# Changing a nanobody against type II secretion system protein H

Target, type II secretion system protein H from Shewanellaceae: MVTISIAAILLTVGAPSLNSLYQNTRADSGIKQIHQALYFARSHAISLGQNITVCPKNGSQCNNGKNNWKNGMIVFIDSDRNDVPDTPQSILIHVSAFHDKDIVQFNRAISIKFQPDGTTFGAAGTLTYCPDEADNESSKAVIINFAGRIRYSQDAVITCSTN

Starting nanobody, numbered sequentially along its chain: QVQLQESGGGLVQAGGSLRLSCAASGTTFRLDAMGWYRQAPGKERELVAGITDDGTTDYADSVKSRFTISRDNAKNTVYLQMNSLKPEDTAVYYCAAAAGRRGYADYWGQGTQVTVSS

This is the structural model for those sequences.
């Protein structure tokens, strides 16, 4: 009789903890992939002397929109800065779609472009990964400034926009 | 098509001030970002300041505290208040803007000369 009651307590406490761990793992993995893609793009813009674009994807094309980043992204050489890869070989990285329940937002409705000097123009902002819901405690973010510096957010509270 | 027109450049003594303006025409909607680059003779163009449509600003370290960027979203106009000018600030200043409404596009002005005499 006592062992059944103890087992019931352990099952109820353990299930919420596992969901939170899974959410944190997805957010940590997702934001690291985002950071790595941005860092790669900036580094190659400088080293190649080329304009490099990072955008939310639909197949091999940009699909710009604040909430479209959950579908993954592409990194490509974009010499004329028109959001169109000239050839399939222009695409340097494909990042696969993130978990379909997750919110991945950039707070600008434009692609992120790195110029040969390493700067961005127009793309200063925050990419935020929110697992499951906009106010999830496991949410993580990357901040990009106009100079092209890419850093993890250290804010105590990180949320996605519901608007 | 979007066109950017700079104004407010000129000659000023060190320690003086100038205010640059850049008006965007040829669009009815707000540009996602506007800002200023500069290029001194024999040097590469560098970012000076940028401002997003929601008011987030960023500055080059060499001009932080001395320059202030602002914008009037209703007029699609960006301003650069340049105080405590130094001879090192001598350059052609270019207005720039970006939009992403129908794919990414950026726009550049023709530039305005700023000369700071010692």
């Amino acid at each position: 009789m006592v062992t059944i009651s103890i087992a019931a307590i352990l099952l109820t406490v353990g299930a919420p903890s596992l969901n939170s761990l899974y959410q944190n793992t997805r957010a940590d993995s997702g934001i690291k992939q985002i950071h790595q893609a941005l860092y790669f793009a900036r580094s190659h813009a400088i080293s190649l002397g080329q304009n490099i674009t990072v955008c939310p994807k639909n197949g091999s094309q940009c699909n710009n929109g604040k909430n479209n980043w959950k579908n993954g992204m592409i990194v490509f050489i974009d010499s004329d800065r028109n959001d169109v890869p000239d050839t399939p070989q222009s695409i340097l990285i494909h990042v696969s779609a993130f978990h379909d329940k997750d919110i991945v937002q950039f707070n600008r409705a434009i692609s992120i472009k790195f110029q040969p000097d390493g700067t961005t123009f127009g793309a200063a902002g925050t990419l935020t990964y929110c697992p499951d819901e906009a106010d999830n405690e496991s949410s993580k973010a990357v901040i990009i400034n106009f100079a092209g510096r890419i850093r993890y957010s250290q804010d105590a509270v990180i949320t996605c926009s519901t608007n | 098509q979007v066109q950017l027109q700079e104004s407010g450049g000129g000659l000023v003594q060190a320690g003086g001030s100038l205010r640059l303006s850049c008006a965007a025409s040829g669009t009815t909607f707000r540009l996602d970002a506007m800002g200023w680059y500069r290029q001194a003779p024999g040097k590469e163009r560098e970012l000076v300041a940028g401002i997003t449509d929601d008011g987030t600003t960023d500055y080059a370290d060499s001009v932080k505290s001395r320059f202030t960027i602002s914008r009037d979203n209703a007029k699609n106009t960006v301003y650069l208040q340049m105080n405590s000018l130094k001879p090192e600030d001598t350059a052609v200043y270019y207005c720039a803007a970006a939009a992403g409404r129908r794919g990414y596009a950026d726009y550049w002005g023709q530039g305005t000369q700023v000369t700071v005499s010692s």

All structures and binding effects described here are computed, not measured.

1. With the starting nanobody as template, what does D32L+G35Y+D58M do in CDR1 and CDR2? Result: computed binding goes down sharply. The template's D58 lies against target N145 and F146 and hydrogen-bonds to the F146 backbone, a bond methionine is unlikely to replace. The mutant cannot be placed reliably, so no single change can be blamed.

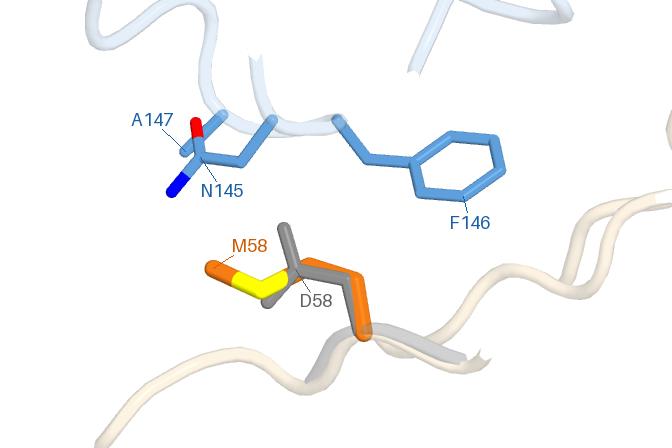
D58M overlaid on the template's pose near target N145, F146 and A147, with the old side chain gray, the new orange and target residues blue. Each close-up shows one of several predicted models, with close polar atoms joined by dashes; the text counts only contacts that most of the models share.

2. What follows from D58R+G103L+D106R, in CDR2 and CDR3? Result: the mutant is predicted to bind much more weakly. Its placement is uncertain, but the template's D106 forms a salt bridge with target R81, which an arginine would probably repel. Replacing binder D58 may add to the cost.

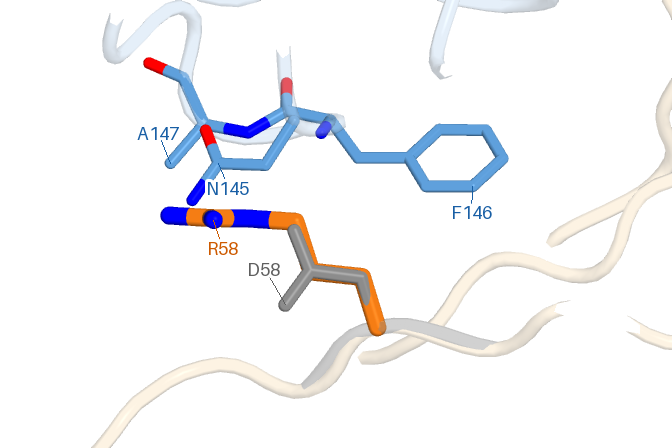
D58R overlaid on the template's pose, beside target N145, F146 and A147.

3. How does removing one methyl group from CDR3, with A98G, affect binding? Result: computed binding goes down. The alanine rests against target F121. Glycine offers less surface and loosens the backbone, which may be costly in this template, though there is no dependable pose to check.

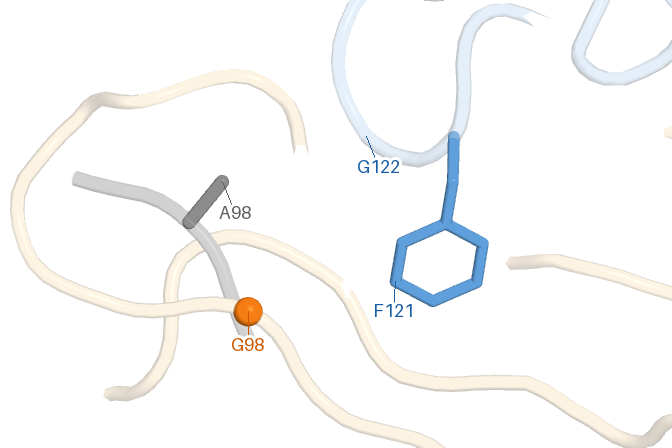
A98G with target F121 and G122.

4. What about T56G+G103W+Y104E, in CDR2 and CDR3? Result: weaker binding is predicted. Binder T56 and G103 only graze the target, whereas Y104 contacts target R81 and K113 and hydrogen-bonds to D83 and the F121 backbone. The mutant's pose is unresolved, leaving the cause open.

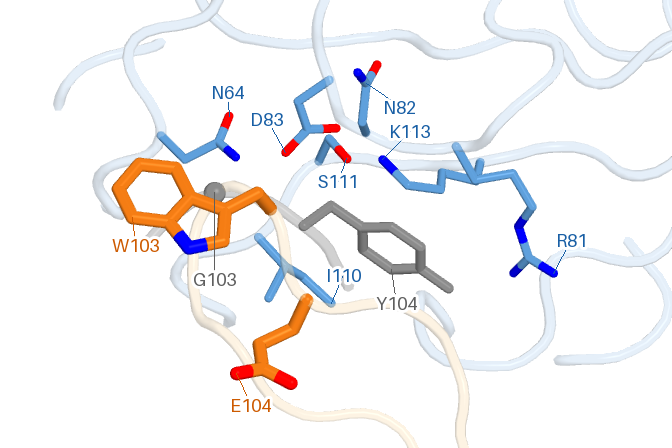
Y104E+G103W with target residues including R81, D83 and K113.

5. Where does A33S+D54S+Y104W, one change per CDR, lead? Result: the mutant is predicted to bind more weakly. In the template, A33 touches target G122 and F146, and D54 pairs with target R108. Serine makes the first position polar and the second neutral. Either could matter, as could the bulkier tryptophan, but no reliable structure emerges.

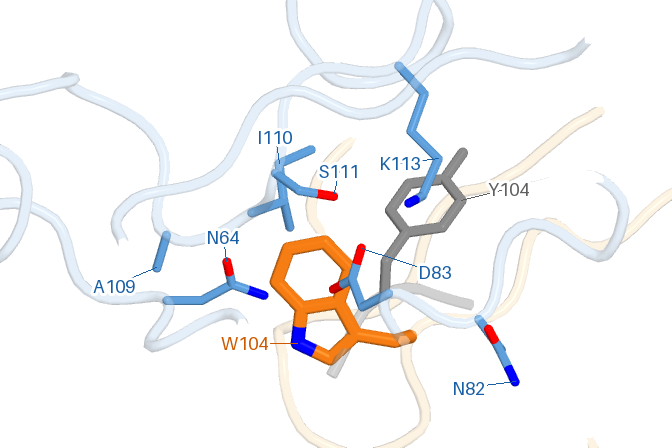
Y104W overlaid on the template's pose, near target D83, I110 and K113.

6. What happens with Y104A alone? Result: computed binding stays about level, and the template is kept. The tyrosine's contacts give way to one with target Q115, and binder D32 and D54 lose target I110 and R108. Meanwhile binder A105 reaches target F121, and binder R102 bonds to the backbone of target D80, though close to the like charge of R81. CDR3 seems able to compensate for the missing ring.

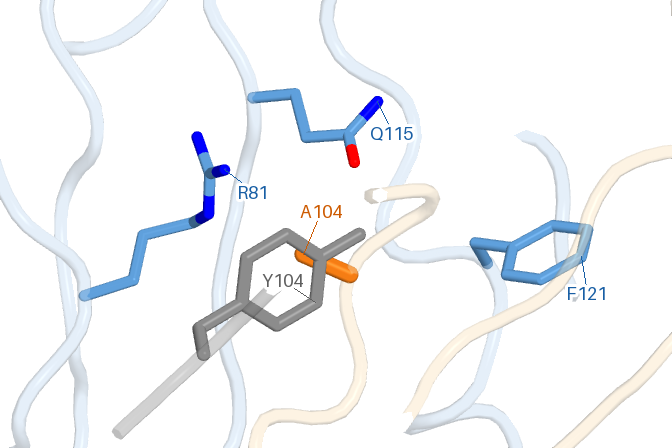
Y104A with target R81, Q115 and F121, the template overlaid on the new pose.

7. What does G35I do in CDR1? Result: computed binding goes up sharply, and this mutant becomes the template. Glycine hardly reaches target F121, while isoleucine nestles against target G122 and F146. Binder D106 and W108 also gain contact with F121, although binder Y104 loses its bond to that residue's backbone. The branched hydrocarbon probably fills a space beside the target's two aromatic rings.

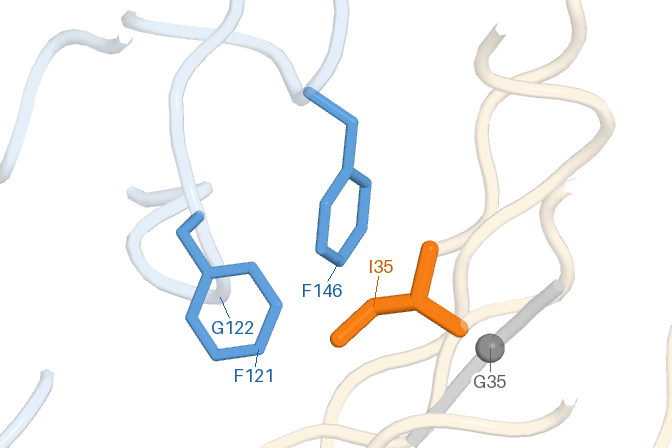
G35I with target F121, G122 and F146.

8. How does Y104F+D106Y fare in CDR3? Result: much weaker binding is predicted. Binder F104 keeps contact with target I110 and K113 but loses D83. Binder Y106 touches target R81 and F121 but cannot form the aspartate's salt bridge to R81. Since Y104A is tolerated in the starting design, the lost charge is the likelier cause, though it is not tested alone.

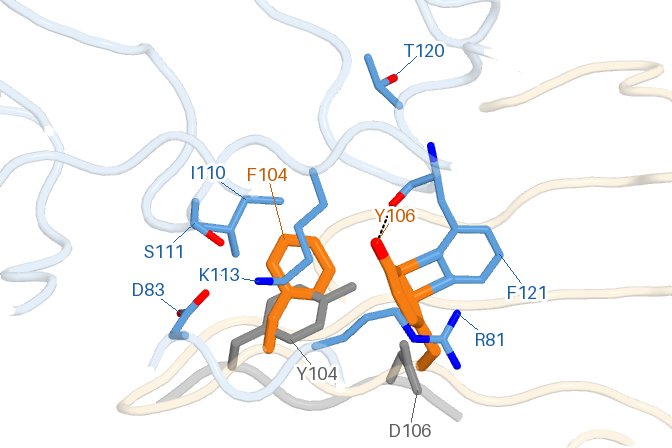
Y104F+D106Y with target residues including R81, I110, K113 and F121.

9. What comes of D58P+A96F, in CDR2 and CDR3? Result: computed binding drops steeply. The template's D58 hydrogen-bonds to target N145 and the backbone of F146 and A147, which proline's side chain cannot do. Binder A96 already touches target F121, so phenylalanine may crowd it. Both explanations are inferences, as the mutant has no settled pose.

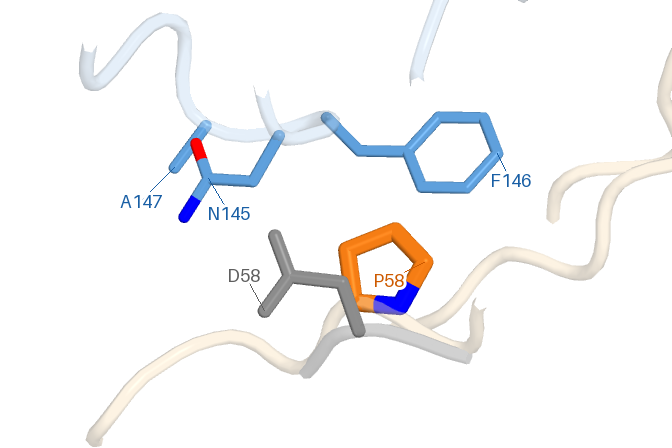
D58P overlaid on the template's pose, beside target N145, F146 and A147.

10. Does T57K+G103Y, in the same two loops, alter binding? Result: the mutant is predicted to bind more weakly. Binder position 57 makes no lasting contact before or after, and the new tyrosine only brushes target D83. The contacts do not explain the decline.

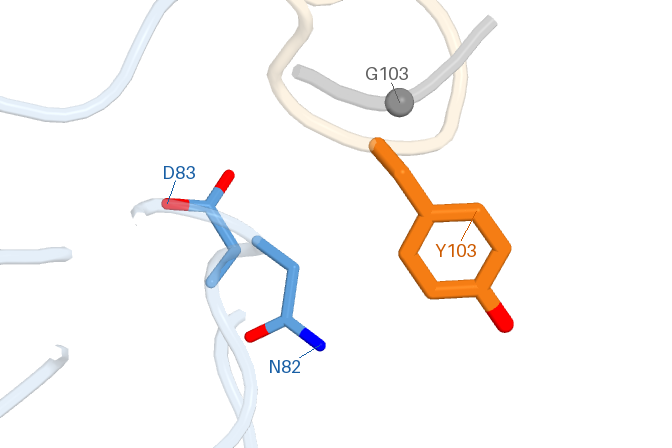
G103Y with target N82 and D83.

11. And the combination T57K+A98G+G103Y? Result: computed binding goes up, and all three changes enter the template. The pose shifts, and binder Y103 now hydrogen-bonds to target R108 and lies across I110, G122 and A123, using both its polar and its nonpolar character. Binder K57 and G98 only skim the target. A98G is the sole difference from mutant 10, so a change that is costly in mutant 3 helps here, perhaps by giving the loop freedom to seat the tyrosine.

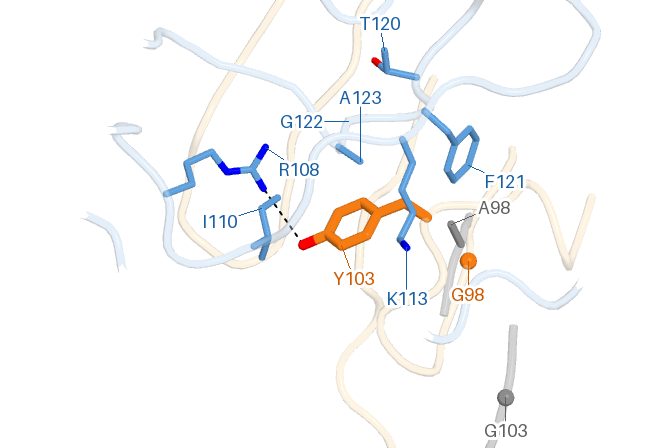
G103Y+A98G near target R108, I110, F121 and A123, the template overlaid on the new pose.

12. What is the effect of I51L+T56S in CDR2? Result: predicted binding is essentially unchanged, and the template stays. Either side chain at binder position 51 scarcely meets target F146. Serine loosens the threonine's contact with that ring, and binder I35 loses its own, apparently at little cost.

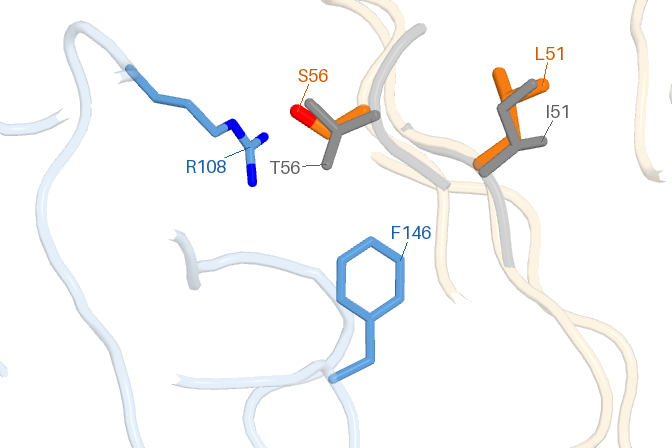
T56S+I51L with target R108 and F146.

13. How does the template respond to I35S+T52Y+D58F, in CDR1 and CDR2? Result: computed binding goes far down. All three original residues touch target F146. Binder I35 also contacts target F121, while binder T52 and D58 hydrogen-bond to target R108 and the F146 backbone, respectively. Shrinking one and enlarging two plausibly spoils the fit, but the mutant's position is too uncertain to tell.

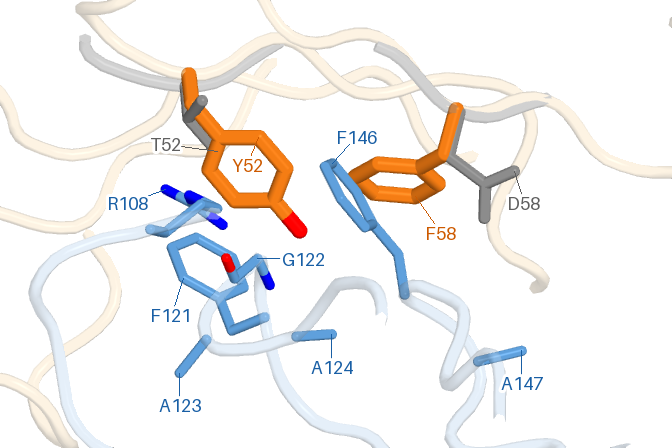
T52Y+D58F overlaid on the template's pose, near target R108, F121 and F146.

14. What do two glutamines, T52Q+Y104Q, bring? Result: the mutant is predicted to bind much more weakly. The template's T52 sits among target R108, G122 and F146, and its Y104 touches target R81 and Q115. No trustworthy pose emerges. As in mutant 13, position 52 may lack room for a longer side chain, though neither mutant isolates it.

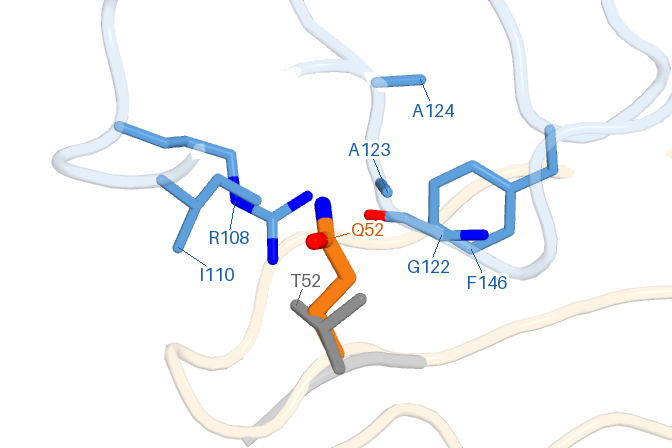
T52Q overlaid on the template's pose, near target R108, G122 and F146.

15. What does L31F+T56L do in CDR1 and CDR2? Result: this mutant is predicted to bind more tightly and becomes the template. Binder L56 keeps the contact with target F146 and adds R108, while binder Y104 loses target Q115. Binder position 31 has no stable contact either way. Leucine's larger nonpolar surface is therefore the likelier contributor, although the changes are not separated.

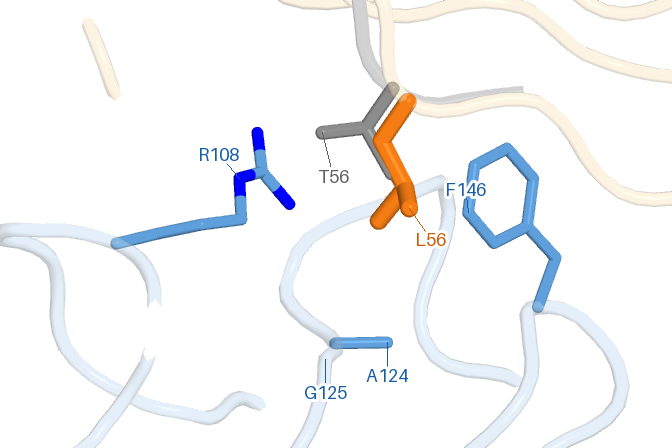
T56L with target R108, A124, G125 and F146.

16. Where does K57R+Y103D+Y104I, in CDR2 and CDR3, take the design? Result: computed binding falls a long way. The pose shifts, and none of the new residues holds a lasting contact. Binder Y103's hydrogen bonds to target R81 and R108 disappear, along with its packing and binder D54's salt bridge. Aspartate probably suits the nonpolar patch around target I110 poorly, though the other changes may contribute.

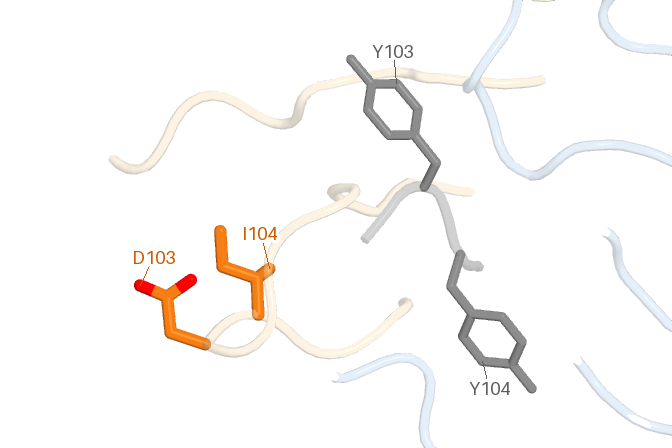
Y103D+Y104I, the template overlaid on the new pose, with no target residue near enough to draw.

The best design is mutant 15, which carries L31F+G35I+T56L+T57K+A98G+G103Y and is predicted to bind much more tightly than the starting nanobody, with a confidently modelled interface.

Its sequence: QVQLQESGGGLVQAGGSLRLSCAASGTTFRFDAMIWYRQAPGKERELVAGITDDGLKDYADSVKSRFTISRDNAKNTVYLQMNSLKPEDTAVYYCAAGAGRRYYADYWGQGTQVTVSS

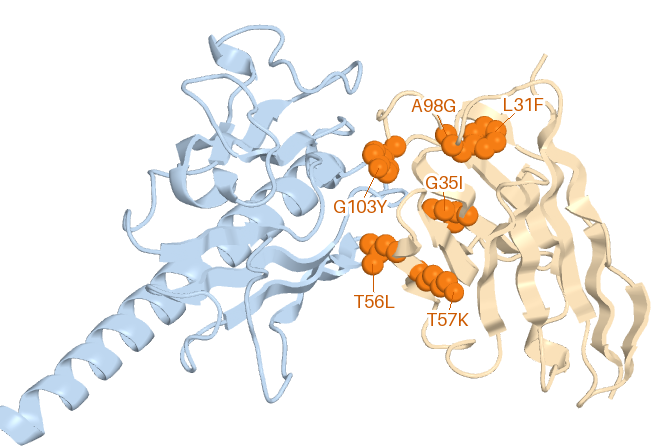
The final complex, with the target pale blue, the binder pale orange and side chains that differ from the start as orange spheres.

The predictions favor a binder that covers target F121 and F146 with nonpolar side chains. Isoleucine at binder position 35 is the clearest single gain. In the final model it joins binder A33, A96 and A105 around target F121, while binder L47 and L56 meet target F146. Tyrosine at binder position 103 covers target I110, G122 and A123, but its benefit appears only in a combination that includes glycine at 98.

Around this core, the favored design keeps a compact threonine at 52 and several aspartates: binder D58 bonds to the backbone of target F146, and binder D54 and D61 pair with target R108 and R149. Binder D106 also seems worth keeping, although its salt bridge to target R81 appears only in earlier templates.

The predictions argue against replacing binder D54, D58 or D106, enlarging positions 52 or 96, or putting small polar residues at 35 or 103. Each of these warnings rests on mutants with several changes, so the cost of any one alone remains uncertain.